# A minibinder against a Gfo/Idh/MocA family oxidoreductase

The starting design was a 63-residue minibinder that laid a helix and a strand against a Gfo/Idh/MocA family oxidoreductase from Bacillota. All structures and binding changes here were computed, and none was measured in the lab.

Target sequence: MKKLNWGMLGTGWIAHEMGEALKRVNGEIYACCATSMESAEKYAEEFDVKNAYGSADEMFDDENIDIVYIATPHNSHYEFLMKALQSGKHVFCEKAITVNDTQLEEAVKLAKKRILLFVTA

Starting binder: MELKFKSPHSELAKQVVLAIAAKDGRDAERIEITQDGDTITVRIYRRDRPDEPIVYTFIVVDN

Co-folded model of the target and the binder:
Amino acid sequence: MKKLNWGMLGTGWIAHEMGEALKRVNGEIYACCATSMESAEKYAEEFDVKNAYGSADEMFDDENIDIVYIATPHNSHYEFLMKALQSGKHVFCEKAITVNDTQLEEAVKLAKKRILLFVTA
Amino acid sequence: MELKFKSPHSELAKQVVLAIAAKDGRDAERIEITQDGDTITVRIYRRDRPDEPIVYTFIVVDN
């Protein structure tokens, strides 16, 4: 079974926790993205990430990413969740409480329509 | 840990569950995995907060 290529969207504390976990299970952190290239490159150096992006749109254009881990601030979750699903990537979105019920239902319908895994906490 | 999912995404879901267990399961008293149709629920009961499980929901399309 091939390892999933993870794209880490956000490089803060939550992304560090998942990054450590992925390393413990020999997971592949293929890409990361932050609002500044400096932050993205720092995370990439720490976790041996192959591709660092300074914009989410650039990361979503990378066809080698299998699953996006959304660890950004709460008010951006719906936008990034939908963009990731629209780009054909599986999604793991931390803290689903940050989207309302209507937004969550829309995301679930999109994931089902495109036959994508959607994981939320 | 062996996880038995009935889905074309079963191997993908297994890799995600392993990552979750590595992140949140180190101090867990119990990890409960249930499936109802297209939904898998993972509940992590930590020893120090047994009445506040960490809950992950997986939408897994059987196609």
């Amino acid at each position: 079974m091939k390892k999933l290529n993870w794209g880490m969207l956000g490089t803060g504390w939550i992304a560090h926790e998942m990054g450590e976990a992925l390393k413990r299970v020999n997971g592949e952190i293929y890409a990361c993205c932050a609002t500044s290239m400096e932050s993205a490159e720092k995370y990439a150096e720490e976790f041996d990430v192959k591709n660092a992006y300074g914009s989410a749109d650039e990361m979503f254009d990378d066809e080698n990413i299998d699953i996006v881990y959304i660890a950004t601030p709460h008010n951006s979750h719906y936008e990034f969740l939908m963009k990731a699903l629209q780009s054909g990537k599986h999604v793991f979105c931390e803290k689903a409480i940050t989207v309302n019920d209507t937004q969550l239902e829309e995301a679930v319908k999109l994931a089902k329509k495109r036959i994508l895994l959607f994981v939320t906490a | 840990m062996e996880l038995k999912f009935k889905s074309p995404h079963s191997e993908l879901a297994k890799q995600v569950v392993l990552a979750i267990a590595a992140k949140d399961g180190r101090d867990a008293e119990r990890i409960e995995i249930t499936q109802d149709g297209d939904t898998i629920t993972v509940r992590i009961y930590r020893r120090d907060r047994p009445d506040e499980p960490i809950v992950y929901t997986f939408i897994v399309v059987d196609n």

The binder's first helix ran from the target's N-terminus across target W6 and F92 to the target helix bearing A21 and R24. Its fourth strand paired with the target backbone at F118 and T120. Each step mutated the baseline, meaning the best design so far. Mutations always refer to the binder.

## The helix and the paired strand

Introducing V16F+A22L+I59L gave much looser predicted binding. F16 reached beyond target W6 and F92 to I67, L117 and V119, but L22 lost the backbone hydrogen bond to target R24, and binder Q15 let go of the target's N-terminal backbone. L59 kept the strand pairing. The added bulk may have displaced the helix.

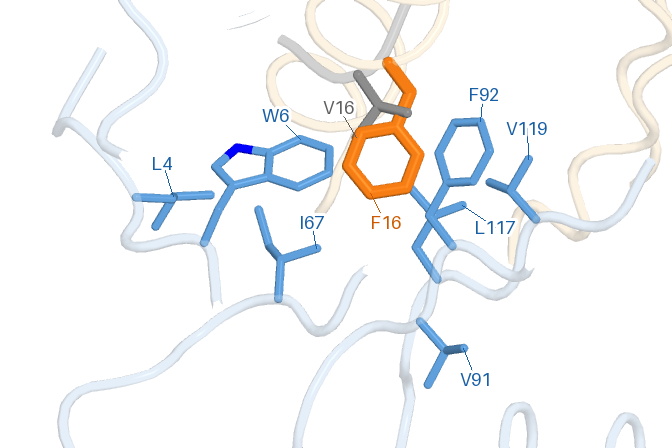
V16F near target W6, I67, F92, L117 and V119, with the old side chain gray, the new one orange and target residues blue. Here and below, any dashes link polar atoms that lie close in one sampled model; the text goes by what most predictions agree on, which may be fewer bonds.

A19Q+A22V was a strongly affinity-reducing change in the model. Q19 left target W6 for M18, A21 and L22, while V22 lost target A21 and the hydrogen bond to R24. Branched valine suits helices less well than alanine, which may have contributed.

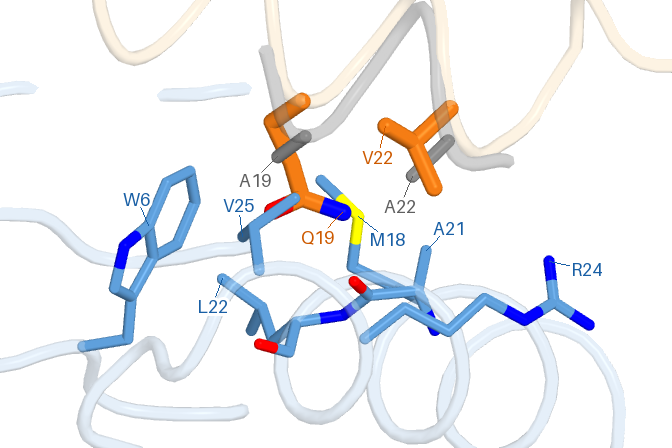
A19Q and A22V near target W6, M18, A21, L22 and R24.

Relative to the baseline, L12P+I59H made a better predicted binder, and it became the new baseline. P12 kept target L4 and H90 but lost L117; proline is often tolerated near the start of a helix. H59 preserved isoleucine's contacts with target V108 and F118, and binder D38 gained a salt bridge to target K112. Neither mutation could be credited alone.

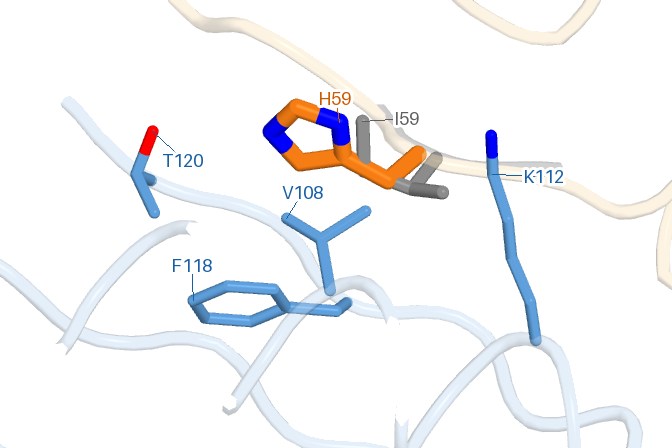
I59H near target V108, K112, F118 and T120.

## The loops and the edge of the interface

With F5I+H9L+L18D, predicted binding tightened, and these mutations were also carried forward. Position 5 had no stable target contact before or after, and position 18 only grazed target V25. L9 gave up histidine's contacts with target I115 and L116. Meanwhile, binder H59 gained contact with target L104 and a hydrogen bond to T120, suggesting an indirect benefit from a shifted pose.

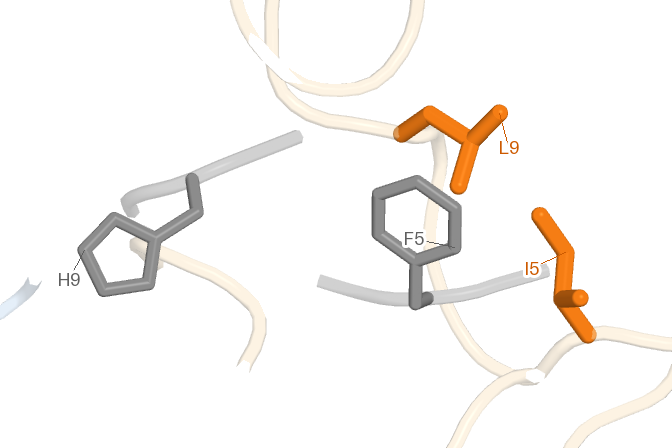
H9L and F5I, with the old binder laid onto the new pose and no target residue close enough to draw.

The R26N+D62E variant was predicted to be affinity-neutral, so the baseline stayed. N26 removed a positive charge from beside target R24 but made no lasting contact. E62 hydrogen-bonded to target H90 and kept I115, while losing L116 and L117. These loop changes either mattered little or cancelled out.

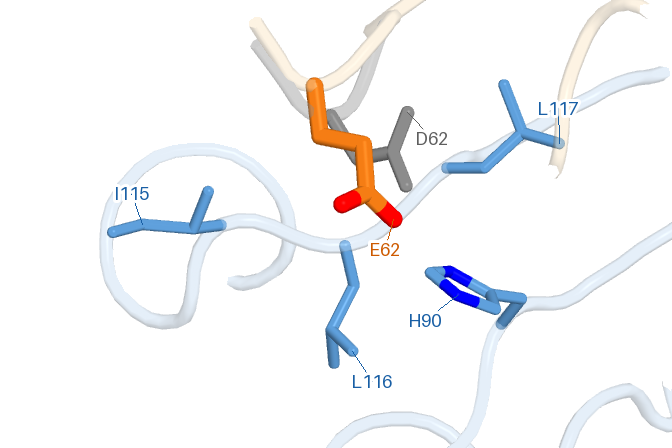
D62E near target H90, I115, L116 and L117.

## Helix and strand side chains

Against the baseline, A22G+R26K+F58W made a far poorer predicted binder. G22 kept the hydrogen bond to target R24 but had no methyl group to rest on A21, and K26 retained the like charge near R24. W58 still met target V119, yet binder V60 lost its backbone bond to target F118. A floppier helix and a disturbed strand were both plausible causes.

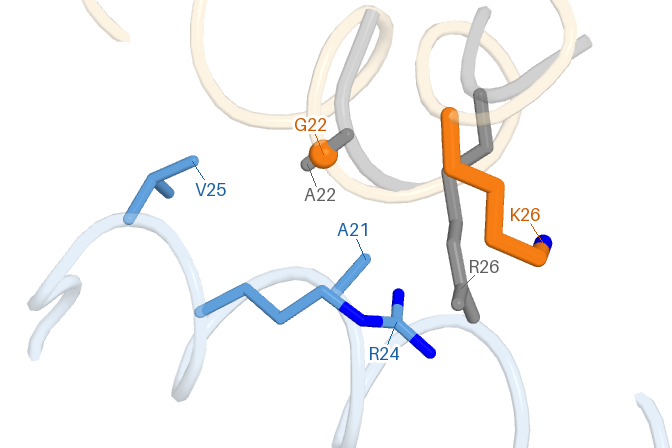
A22G and R26K near target A21, R24 and V25.

Introducing A13L+Q15E+H59S loosened modelled binding sharply. L13 stayed on target L117, and E15 exchanged a hydrogen bond to the target K2 backbone for one to W6. S59 kept the strand pairing but lost histidine's side-chain contacts with target L104, V108, F118 and T120. Serine was probably too small for this hollow.

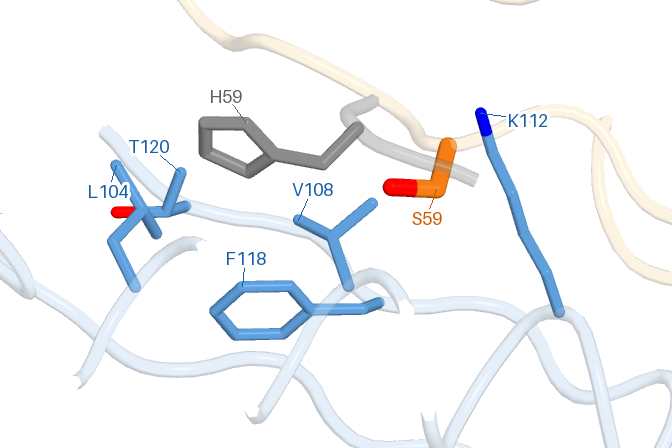
H59S near target L104, V108, F118 and T120.

D18F+A19S+A22K was computed to be strongly affinity-reducing. The binder could no longer be placed reliably, so there were no new contacts to read. The mutations made an edge position aromatic, put a hydroxyl where A19 had met target W6, and added positive charge where A22 had adjoined target R24.

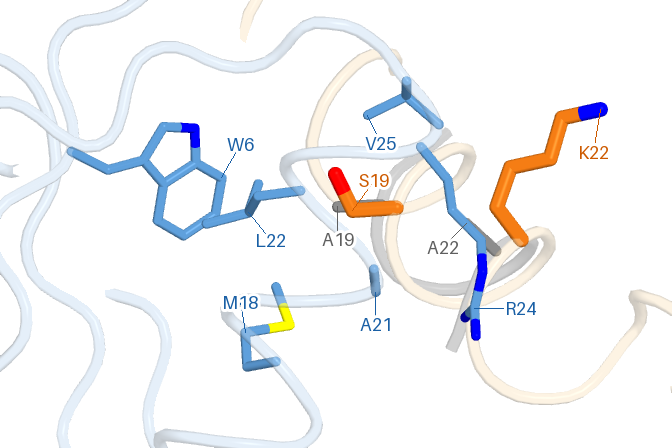
A19S and A22K near target W6, A21 and R24.

Compared with the baseline, A19N+A22I+F58W yielded a much poorer predicted binder. N19 moved from target W6 to M18 and L22. I22 added target V25 but lost the backbone bond to R24, and W58 added target L117 as binder A13 and V61 lost it. The new contacts seemingly did not make up for the old ones.

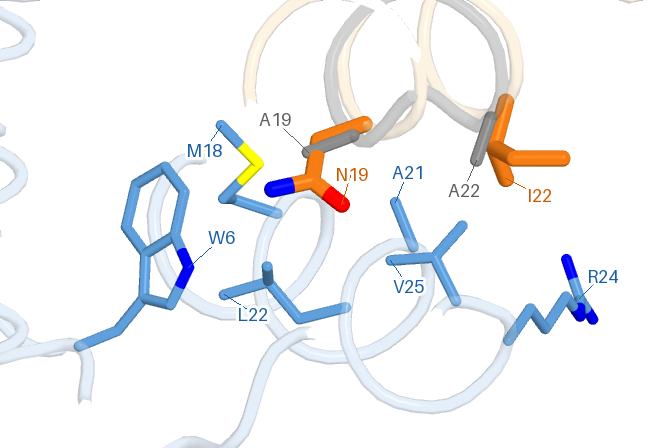
A19N and A22I near target W6, M18, L22, R24 and V25.

## The third strand and the C-terminal tail

With Y45F+D62L, predicted binding held steady, and the baseline was retained. Position 45 made no sustained target contact with either ring. L62 kept target I115 and L116 but lost H90 and L117. The tail apparently did not need an acidic residue here.

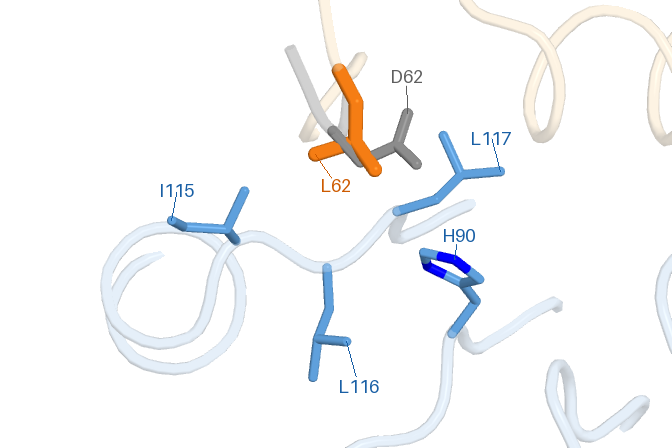
D62L near target H90, I115, L116 and L117.

## Around target F92 and the neighboring helix

The K23V+Y56F variant was affinity-reducing in the prediction. V23 still touched target E17, M18 and A21, but could not replace lysine's salt bridge to E94. F56 kept tyrosine's contacts with target F92 and A121. The lost charge pair may have mattered, although binder H59 also slipped away from target L104 and T120.

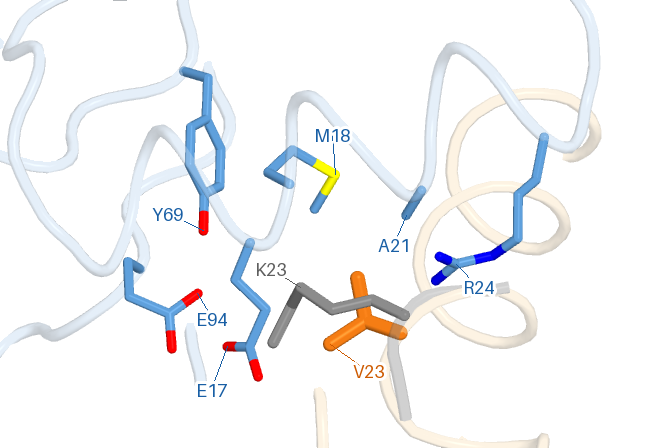
K23V near target E17, M18, A21 and E94.

Relative to the baseline, P12A+I20L+F58R made a far poorer predicted binder, with no dependable placement on the target. The original residues had covered target L4, H90 and L117 (position 12), F92 (position 20) and V119 (position 58). A charged arginine facing valine was a likely liability, but it was not tested alone.

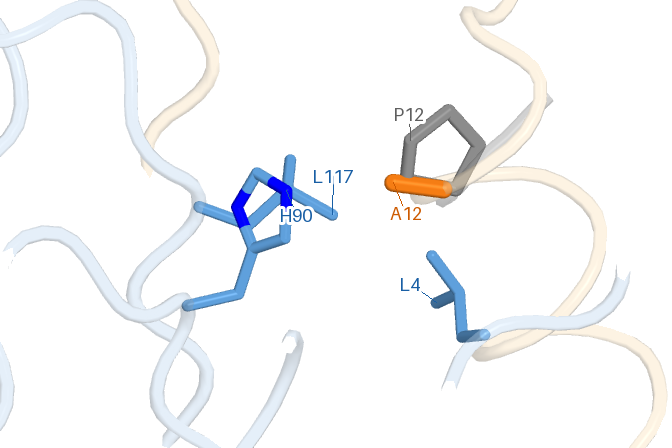
P12A near target L4, H90 and L117.

Introducing E11Y+I20F gave much looser modelled binding. Y11 touched target M1, as glutamate had. F20 kept target F92 but also reached E94, and binder D24 came close to that like-charged residue. Binder P12 lost target L4 and H90, suggesting that the larger side chains had shifted the helix.

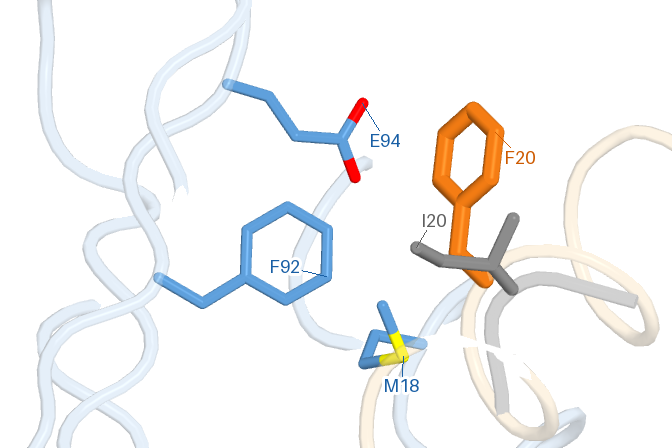
I20F near target M18, F92 and E94.

A22E+F58W was predicted to be a strongly affinity-reducing change. E22 formed a salt bridge with target R24, but the backbone hydrogen bond to that residue disappeared. W58 stayed on target V119, while binder V60 again lost its pairing with target F118. An attractive charge pair did not appear to compensate for lost backbone bonds.

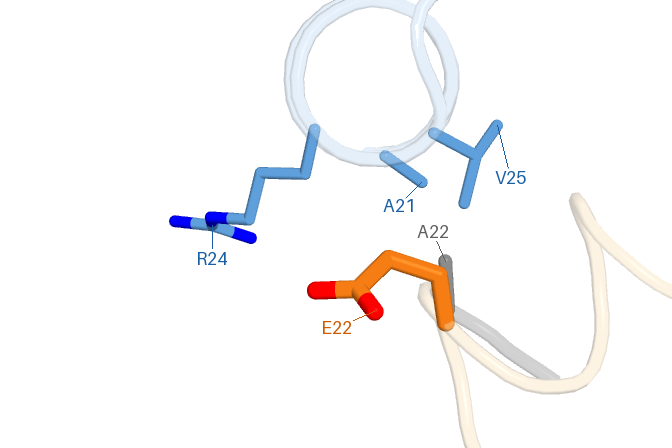
A22E near target A21, R24 and V25.

Against the baseline, A19F+K23W+H59Y made an equivalent predicted binder and was not adopted. F19 traded target W6 for M18, A21, L22, V25 and F92. W23 lost the salt bridge to target E94, and binder A22 lost its bond to target R24. Y59 kept target L104, V108 and F118, but not T120. Broader aromatic packing may have offset the missing polar contacts.

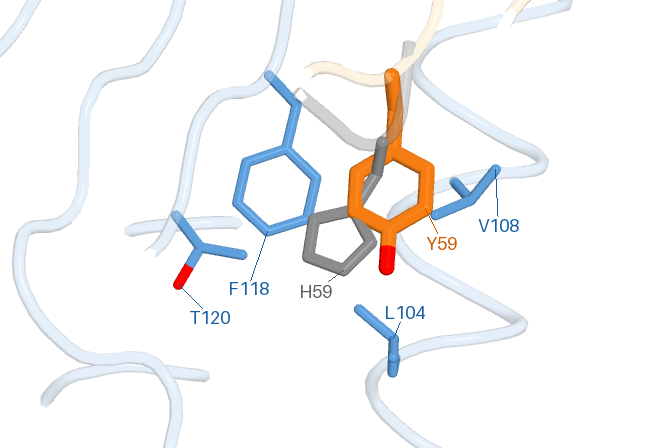
H59Y near target L104, V108, F118 and T120.

With V16Y+A22P+R26M, predicted binding became far looser, and the complex had no trustworthy arrangement. Tyrosine brought bulk and a hydroxyl where V16 had met target W6 and F92. Proline, lacking a backbone NH, could have distorted the helix beside target A21. M26 removed the like charge near target R24, with no rescue.

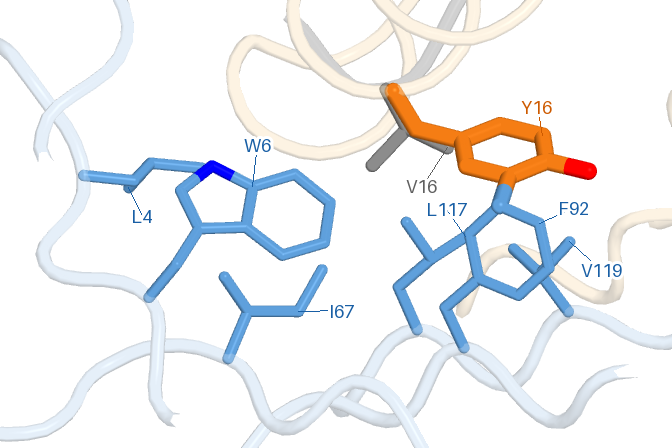
V16Y near target W6, I67, F92, L117 and V119.

## The strand and flanking loops

The F58Y+N63L variant was modelled as affinity-reducing. Y58 kept target V119 and added L117, which binder V61 lost. Position 63 only brushed target I115 in either form. The hydroxyl may have suited this nonpolar patch poorly, though the contacts gave no clear explanation.

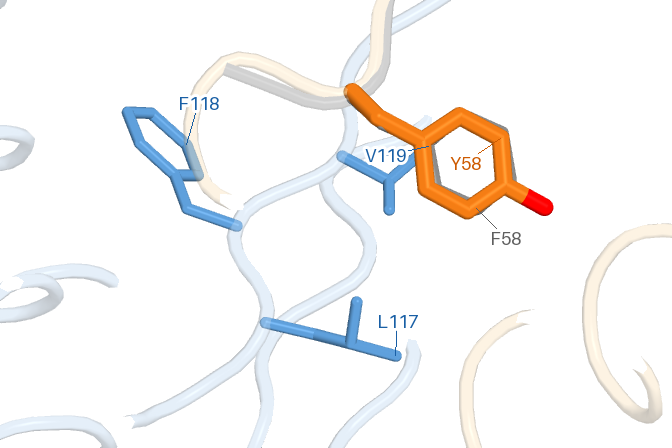
F58Y near target L117, F118 and V119.

Relative to the baseline, R26W+D38R made a poorer predicted binder. W26 removed the like charge near target R24 but found no stable partner. R38 replaced aspartate's salt bridge to target K112 with a glancing contact between positive residues. Binder V60 also lost its backbone bond to target F118, so the charge reversal may have loosened the strand.

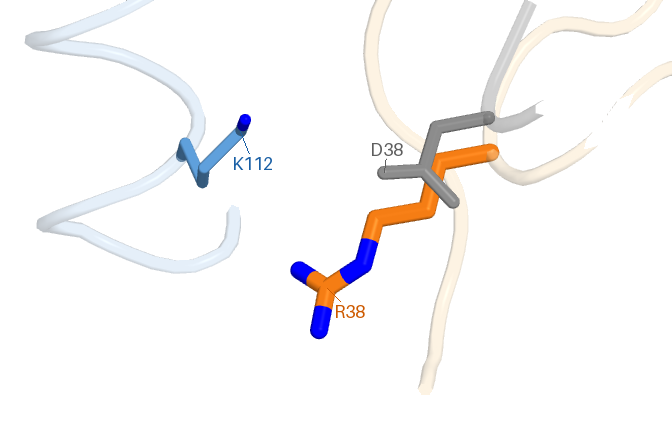
D38R near target K112.

## The central hydrophobic patch

Introducing V16I+A19L+Y56R gave looser predicted binding. I16 added target I67 and V119, and L19 kept target W6 while reaching M18, A21 and L22. R56 traded contact with target F92 for a salt bridge to E94. Binder P12 and A22 lost target H90 and A21 respectively, so crowding along the helix or the missing aromatic ring could have been responsible.

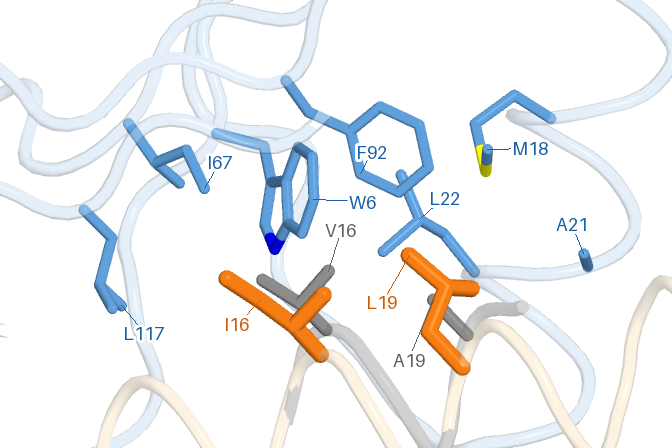
V16I and A19L near target W6, M18, A21, L22, I67 and F92.

## What the target wants from a binder

The best design carried F5I+H9L+L12P+L18D+I59H. It had a confidently modelled interface and was predicted to bind better than the start.

Final binder: MELKIKSPLSEPAKQVVDAIAAKDGRDAERIEITQDGDTITVRIYRRDRPDEPIVYTFHVVDN

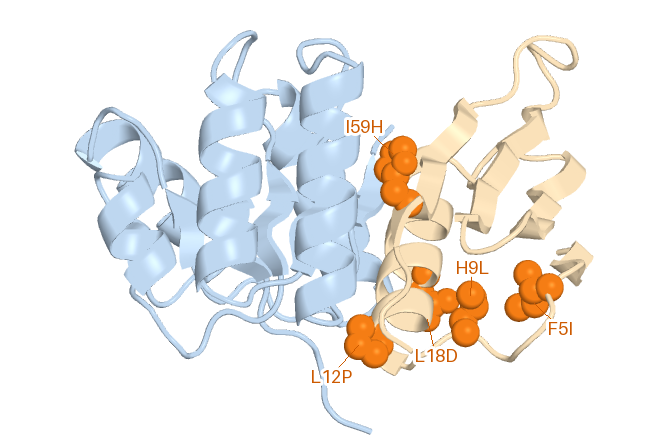
The final complex, with the target pale blue, the binder pale orange and side chains that differ from the start as orange spheres.

The predictions favored a close-fitting helix beside an intact strand pairing, although mutations always came in groups, leaving individual preferences inferred. On the binder helix, they favored P12 near target L4, Q15 on the target's N-terminal backbone, and compact nonpolar V16 and I20 over target W6 and F92. Every variant that replaced binder A22 fared far worse. Position 19 accepted alanine or, in one combination, phenylalanine.

On the binder strand, the predictions favored backbone bonds from positions 57, 59 and 60, aromatic Y56 over target F92, and F58 on target V119. Position 59 suited a ring, histidine or tyrosine, against target L104, V108 and F118. Salt bridges from binder K23 to target E94 and binder D38 to target K112 appeared useful, though the first could be traded for aromatic packing. Binder positions 45 and 62 were tolerant.

The predictions argued against enlarging binder positions 16 or 20, placing polar residues at 19, replacing F58, shrinking 59 or putting a positive charge at 38. Extra contacts rarely helped when they came at the cost of backbone hydrogen bonds.